# Shaping a minibinder against EssB/YukC

A tryptophan sits on a helix near the start of the target chain, its broad indole ring flanked by other aromatic and aliphatic side chains. The target is EssB/YukC, a type VII secretion protein from Bacillus, and the sequence used here may represent a single domain.

Target sequence: MQTDPQYFLFWIHIGQGNSKEALDIARVLGDDRYIFTALVAYRNEIQNDDSLSAEEKQKQLDPIIKEMAKYEEKETTETSTNDSSD

The starting design is an 87-residue minibinder that meets the target with two helices.

Starting sequence: MSKKKKKKKKKEIIILNAEIDILTRILIETDEDIEKAEEEAEKSQDEGEKDNILFYIEILKEEKTGIEKIIESLYKILDEIEEEEKQ

Folding the sequences together gives this model.
């Protein structure tokens, strides 16, 4: 059973728009479901942050997207994502 | 809109739908775990065990609410992508 109070703190951080801090908690807990959830929320926060330039967003998004790919691989590997008609 | 931009948007849609699918499975499991934990709490005769189960249920309810809000935000992003395609 997941009775560690850090699980409550995780959701507090998500609700406050502090998904980076939520991700740190998820890594300490070692819970892949929470890590993925925090990565999704953190990506969305960066994308919606109007104080960041497009360049700053991309720098912050690249490592997040790379890490998310290991969780999403099963869901997307059966779908063709290669359409390189350039 | 260029072919590169259209290809990037198609990939974003696929990834967002995969994220929704993953989170929805977690949500279904969370709902099942709530039901099981509520049954265990009702049967429990040990005050310490019951307190632990009730605390666990509170964590699961927070998880359910948090995941639901994230899924909602993913659907909003999908709607925004569709809106951009109309322009």
């Amino acid at each position: 059973m997941q009775t560690d109070p850090q699980y409550f703190l995780f959701w507090i951080h998500i609700g406050q728009g502090n998904s980076k801090e939520a991700l740190d908690i998820a890594r300490v807990l070692g819970d892949d479901r929470y890590i993925f959830t925090a990565l999704v929320a953190y990506r969305n926060e960066i994308q919606n942050d109007d104080s960041l330039s497009a360049e700053e967003k991309q720098k912050q998004l690249d490592p997040i997207i790379k890490e998310m790919a290991k969780y999403e691989e099963k869901e997307t590997t059966e779908t063709s994502t290669n359409d390189s008609s350039d | 809109m260029s072919k590169k931009k259209k290809k990037k948007k198609k990939k974003e849609i696929i990834i967002l739908n995969a994220e929704i699918d993953i989170l929805t499975r977690i949500l279904i499991e969370t709902d099942e775990d709530i039901e099981k934990a509520e049954e265990e709490a009702e049967k429990s005769q040990d005050e310490g065990e019951k307190d632990n189960i009730l605390f666990y249920i509170e964590i699961l309810k927070e998880e359910k609410t948090g995941i639901e809000k994230i899924i909602e935000s993913l659907y909003k992003i999908l709607d925004e992508i569709e809106e951009e395609e109309k322009q």

All structures and binding effects described here are computed predictions, and none is a measurement. Each trial makes one or more replacements in the parent, the best binder so far, and is compared with it.

## The edges and the aromatic patch

Trial 1 combines Arg25Met in the binder's first helix with Tyr56Trp and Ile70Val in its second. Arg25 forms a salt bridge with target Glu75, Tyr56 rests against target Met1 and Gln2, and Ile70 grazes a largely nonpolar surface. The modelled interface deteriorates sharply. Met25 cannot keep the bridge, Trp56 retains only Met1, and Val70 meets target Val40. The lost charge pair may matter, but the effects cannot be separated.

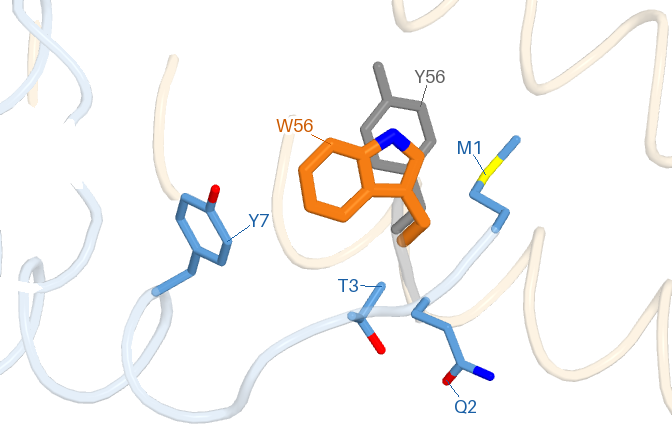
Tyr56Trp beside target Met1 and Gln2, with the old side chain gray, the new one orange and target residues blue. Only one of the repeated predictions is pictured each time, with dashes for its possible hydrogen bonds; the discussion ignores those that don't recur across predictions.

Trial 2 makes Lys3Gly, Arg25Lys and Ile26Leu in the first helix, where the old residues respectively brush target Asp86, pair with Glu75 and lean on Arg33. This variant is expected to be a weaker binder. Lys25 and Leu26 keep their partners, while Gly3 has none. Glycine may loosen the helix, or the conservative replacements may fit less well.

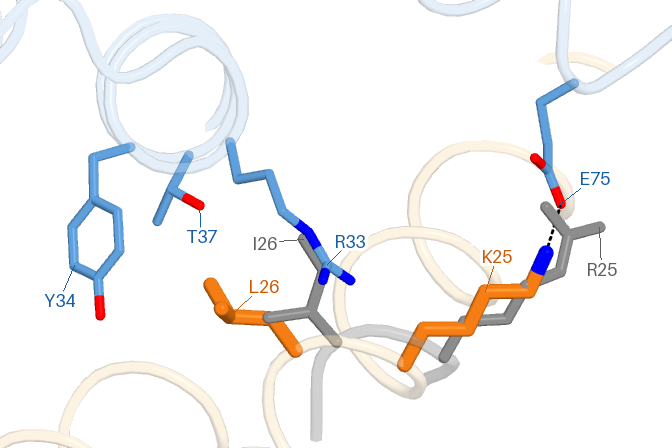
Ile26Leu and Arg25Lys near target Arg33 and Glu75.

Trial 3 tests Ile59Thr alone, at a second-helix position touching target Thr3, Tyr7 and Phe8. The modelled interface deteriorates. The smaller, more polar threonine keeps only Phe8, suggesting a loss of packing that nothing offsets in this parent.

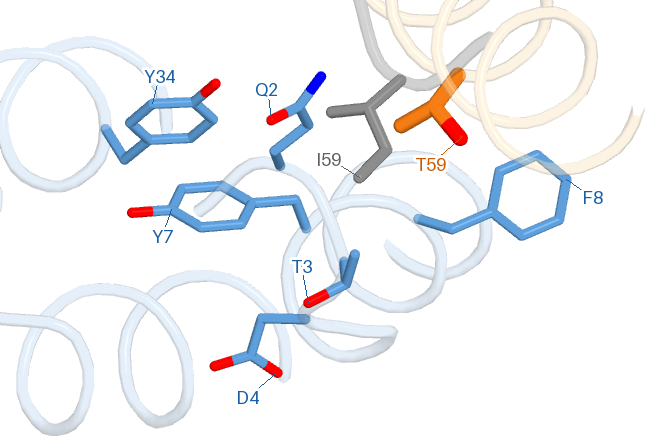
Ile59Thr among target Thr3, Tyr7 and Phe8.

## The charged contacts and the tryptophan

Trial 4 introduces Lys7Arg, Glu19Gln and Glu62Ala. Lys7 hydrogen-bonds to the backbone of target Asp83, Glu19 forms a salt bridge with target Arg43, and Glu62 lies against target Phe8 and Trp11. A much weaker binder is expected. Arg7 now pairs with target Asp86, Gln19 hydrogen-bonds to Arg43, and Ala62 keeps Phe8. Losing the Arg43 bridge is a plausible cause, though not an isolated one.

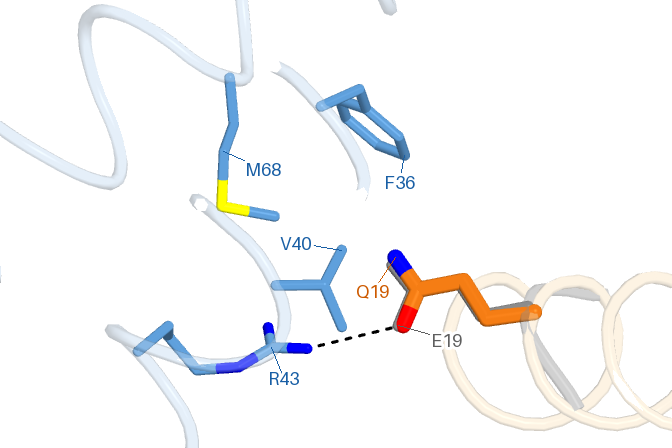
Glu19Gln near target Val40 and Arg43, with the old binder laid onto the new pose.

Trial 5 makes Ile67Thr, changing a second-helix residue that touches target Trp11. The modelled interface is essentially unchanged, and the parent stays. Threonine only skims the ring, so close packing from this position seems dispensable.

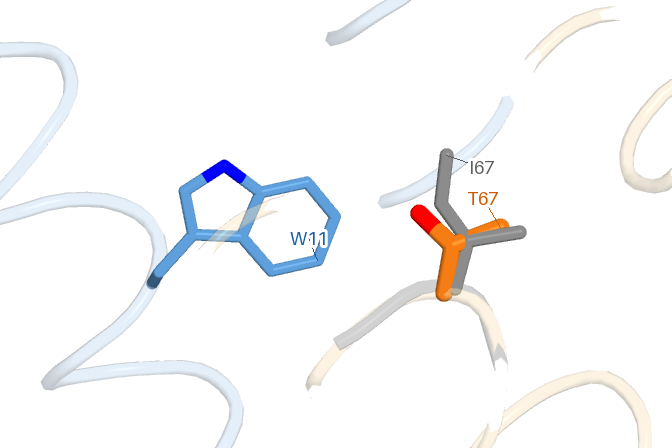
Ile67Thr beside target Trp11.

Trial 6 reverses a charge with Glu63Lys. The glutamate contacts target Trp11, hydrogen-bonds to Tyr34 and forms a salt bridge with Arg33. The modelled interface improves, and Lys63 is carried forward. Lysine keeps only Trp11, but binder residues 62, 69 and 70 gain contacts with target Ile12, Gly15 and Ile14, respectively. Removing the carboxylate may let the second helix settle along the tryptophan's helix, which would explain why giving up a salt bridge pays here.

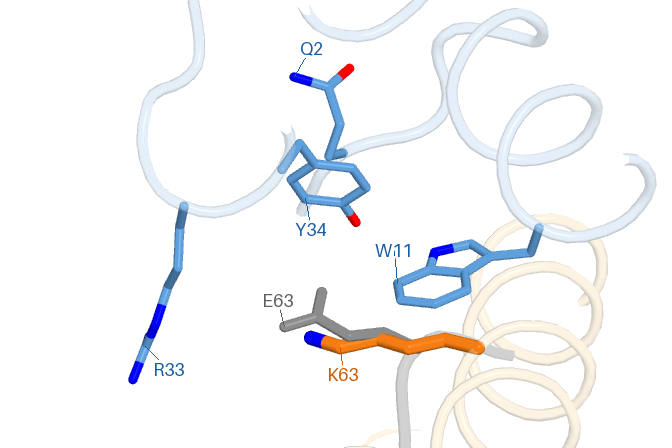
Glu63Lys among target Trp11, Arg33 and Tyr34.

## Along the second helix

Trial 7 pairs Gly66Ala with Ile77Met. Gly66 lightly touches target Trp11 and Ile14, while Ile77 rests on target Asn44 and Gln47. The result is expected to be a weaker binder. Ala66 presses closer to both its neighbors, but Met77 makes only glancing contacts. Looser packing there may contribute, although neither replacement is tested alone here.

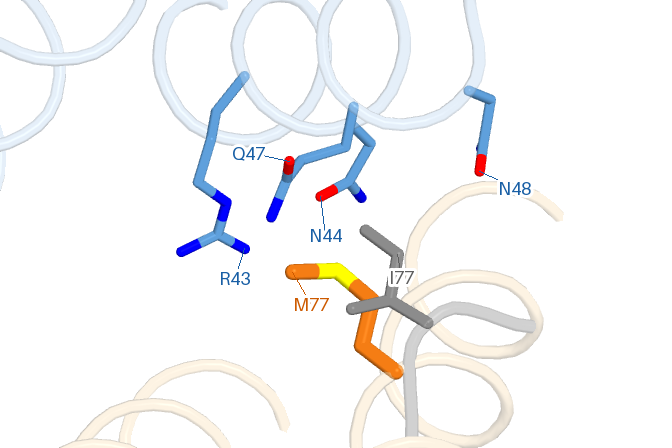
Ile77Met near target Arg43, Asn44 and Gln47.

Trial 8 combines Lys43Glu, Ile67Val and Ile70Leu. Binder Lys43 has no lasting target contact, Ile67 touches target Trp11, and Ile70 meets target Ile14 and Ala41. The modelled interface deteriorates greatly. The new residues keep the same partners, so their contacts do not explain the loss.

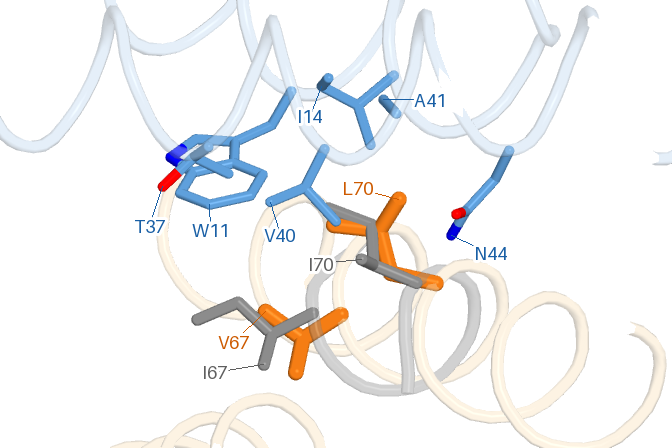
Ile70Leu and Ile67Val near target Trp11, Ile14 and Ala41.

Trial 9 brings Ile59Thr and Ile77Met together, replacing the isoleucines against target Thr3, Tyr7 and Phe8 and against target Asn44 and Gln47. Predicted binding is about the same, and neither is kept. Thr59 now holds Tyr7 as well as Phe8, and Met77 lies against target Arg43 and Asn44. Their fit apparently depends on the surrounding sequence.

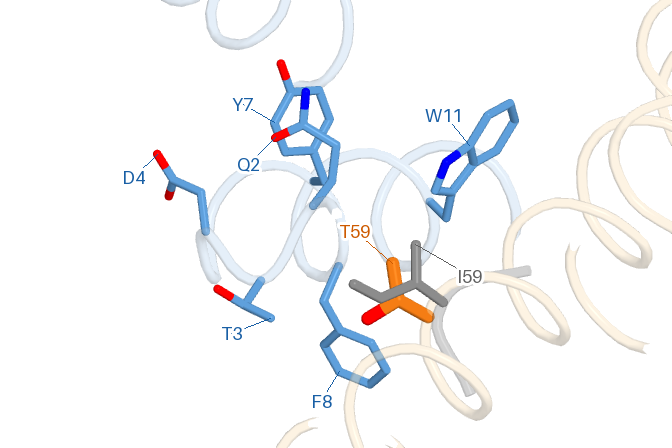
Ile59Thr beside target Tyr7 and Phe8.

Trial 10 makes Lys63Thr, Gly66Arg and Ser73Asp. Lys63 and, more faintly, Gly66 touch target Trp11, and Ser73 hydrogen-bonds to target Asn44. This design is expected to be a far weaker binder. Thr63 bonds to the Trp11 backbone, Arg66 meets target Ile14 and Asp73 keeps the Asn44 bond, but the binder shifts and loses contacts with target Met1, Thr3 and Pro5. Arginine may be too bulky for the glycine's place.

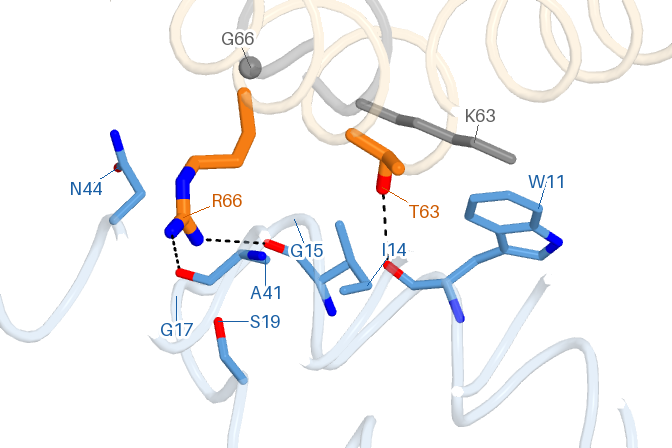
Lys63Thr and Gly66Arg near target Trp11 and Ile14, with the old binder laid onto the new pose.

## Around the phenylalanine and its helix

Trial 11 combines Ile26Met, Glu58Ala and Ile59Thr. Ile26 leans on target Arg33, Glu58 grazes target Phe8, and Ile59 spans target Thr3, Tyr7 and Phe8. The modelled interface improves, and all three enter the parent. Met26 and Ala58 make only light contacts, Thr59 holds Tyr7 and Phe8, and binder Ile22 gains target Phe36. Alanine's preference for helices may help, but no single replacement can take the credit.

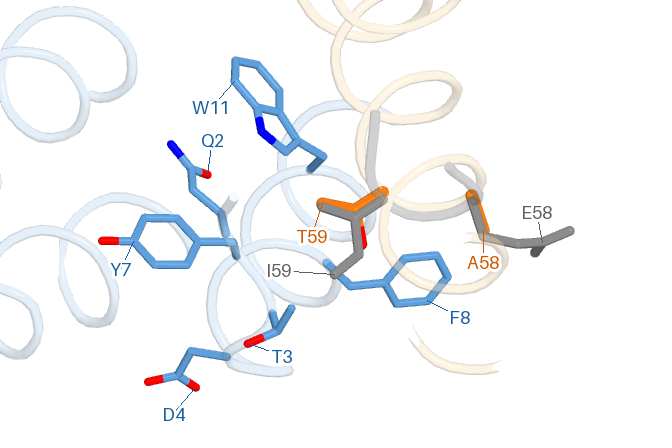
Ile59Thr and Glu58Ala beside target Tyr7 and Phe8.

Trial 12 introduces Phe55Val, Gly66Arg and Lys69Glu. Phe55 covers target Thr3, Pro5 and Phe8, Gly66 skims target Trp11 and Ile14, and Lys69 hydrogen-bonds to the backbone of target Gly15. A weaker binder is expected. Val55 and Glu69 lose touch with the target, while Arg66 lies across Trp11, Ile14 and Gly15. The binder shifts again, consistent with crowding at position 66, though losing the aromatic ring may also matter.

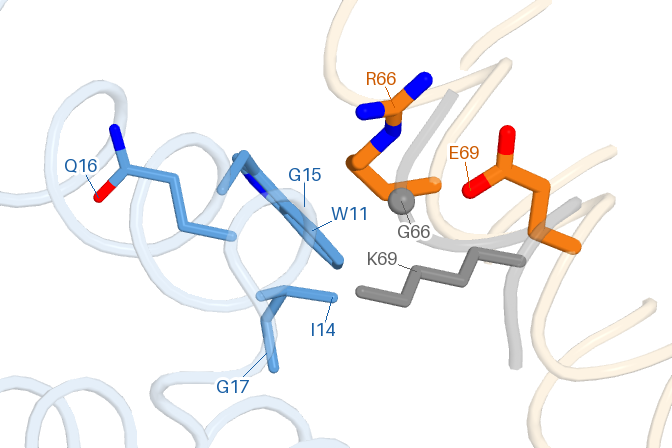
Gly66Arg and Lys69Glu near target Trp11, Ile14 and Gly15.

Trial 13 pairs Leu23Phe with Glu62Ala. Leu23 only just reaches target Thr37 and Val40, and Glu62 contacts target Phe8 and Ile12. The variant is expected to be a stronger binder and becomes the parent. Phe23 sits firmly against Thr37 and Val40, and Ala62 keeps both its partners. The ring probably fills spare room while alanine removes a charge from a nonpolar patch, and either could account for the gain.

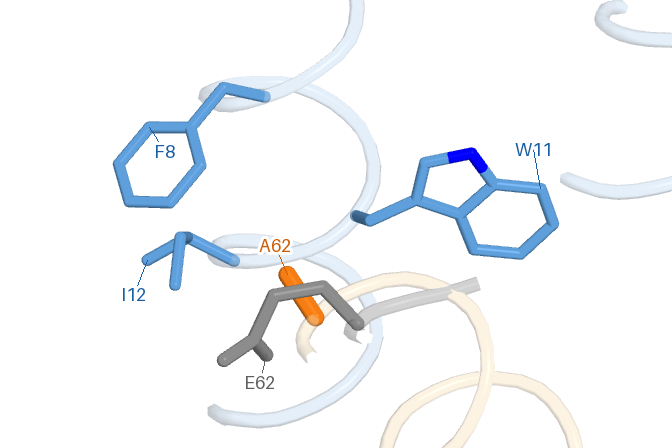
Glu62Ala among target Phe8, Trp11 and Ile12.

Trial 14 isolates Gly66Ala, where glycine brushes target Trp11, Ile14 and Gly15. The modelled interface holds level, so glycine stays. Alanine nestles against Trp11 and Ile14, suggesting room for a methyl group but no net reward.

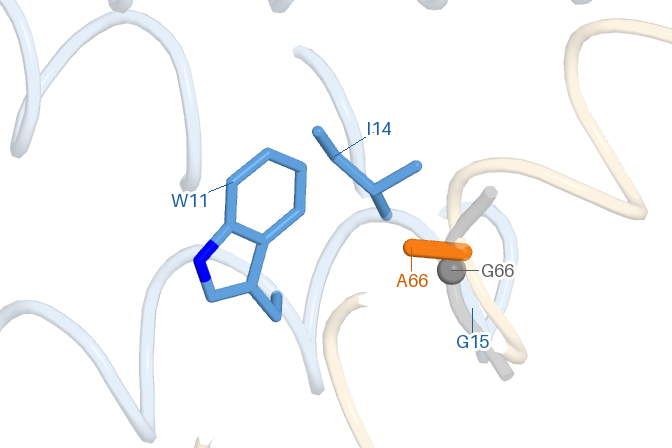
Gly66Ala beside target Trp11, Ile14 and Gly15.

## The polar contacts of both helices

Trial 15 makes Lys7Tyr and Glu19Met. Lys7 has no stable partner in this parent, whereas Glu19 touches target Val40 and pairs with Arg43. The modelled interface deteriorates severely. Binder Tyr7 finds no partner either, Met19 meets target Phe36, and the binder shifts. As in trial 4, the lost Arg43 bridge is the likely, though unproven, cause.

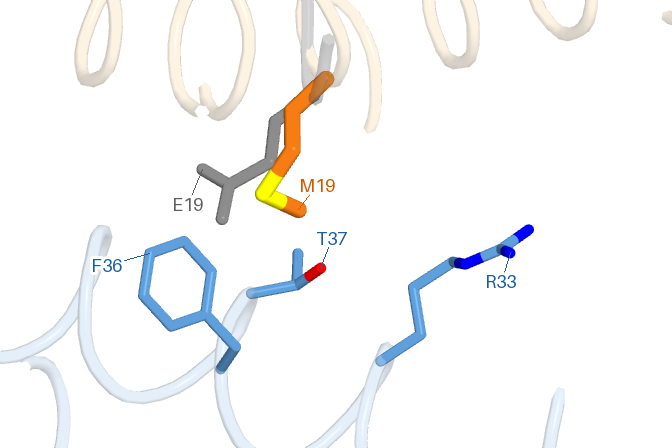
Glu19Met near target Phe36, with the old binder laid onto the new pose.

Trial 16 tests Lys63Gln, where lysine lies along target Trp11. Binding is expected to be much the same, and lysine remains. Glutamine keeps that contact and adds a hydrogen bond to Trp11. The gain in trial 6 therefore probably owes more to removing glutamate than to adding a positive charge.

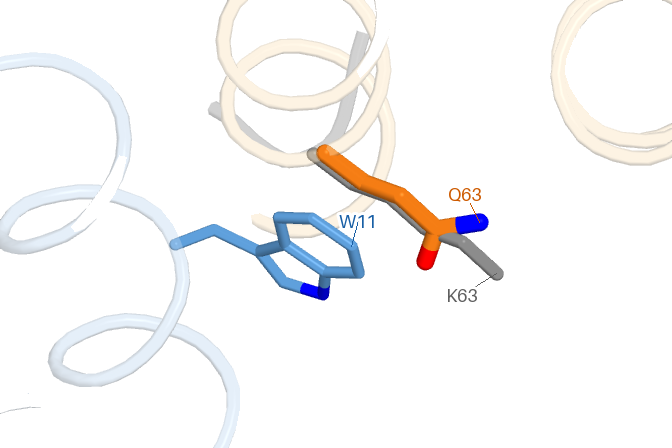
Lys63Gln beside target Trp11.

Trial 17 makes Leu74Val, shortening a second-helix side chain that rests on target Asn44. The modelled interface neither improves nor deteriorates appreciably, and the parent stands. Valine only grazes target Arg43 and Asn44, and binder Ser73 loses its bond to Asn44, so this edge appears tolerant.

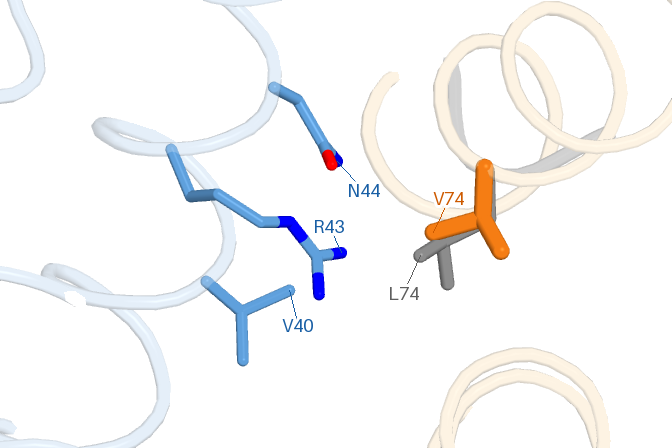
Leu74Val near target Val40, Arg43 and Asn44.

## The interface as a whole

The best design is that of trial 13, carrying Leu23Phe, Ile26Met, Glu58Ala, Ile59Thr, Glu62Ala and Glu63Lys. It is expected to be a much stronger binder than the starting design, and its interface is predicted with confidence.

Final sequence: MSKKKKKKKKKEIIILNAEIDIFTRMLIETDEDIEKAEEEAEKSQDEGEKDNILFYIATLKAKKTGIEKIIESLYKILDEIEEEEKQ

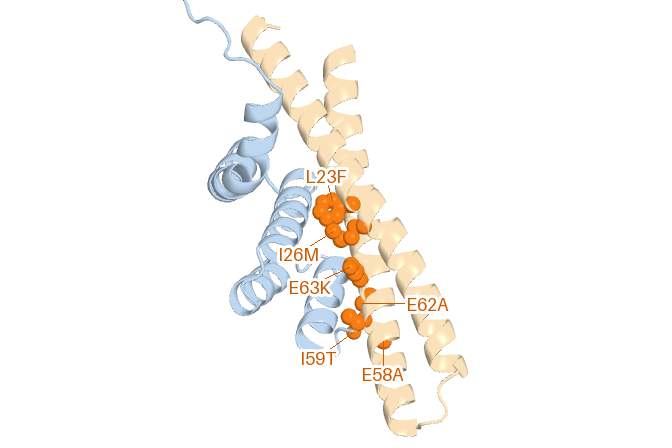
The final complex, with the target pale blue, the binder pale orange and side chains that differ from the start as orange spheres.

The predictions favor a binder whose second helix covers the target's Phe8 and Trp11 surface with few acidic side chains. On the binder, this means an aromatic ring at 55, alanine at 58 and 62, lysine or glutamine at 63, glycine or alanine at 66, and isoleucine at 70, with threonine at 59 suiting only some backgrounds. On the first helix, they favor phenylalanine at 23 against target Thr37 and Val40, and glutamate at 19 paired with target Arg43.

They disfavor glutamate at binder position 63, arginine at 66, a neutral residue at 19, and even valine or leucine at 70. The preference at 63 and the tolerance of alanine at 66 come from single replacements, while most of the rest is inferred from combinations and is less certain.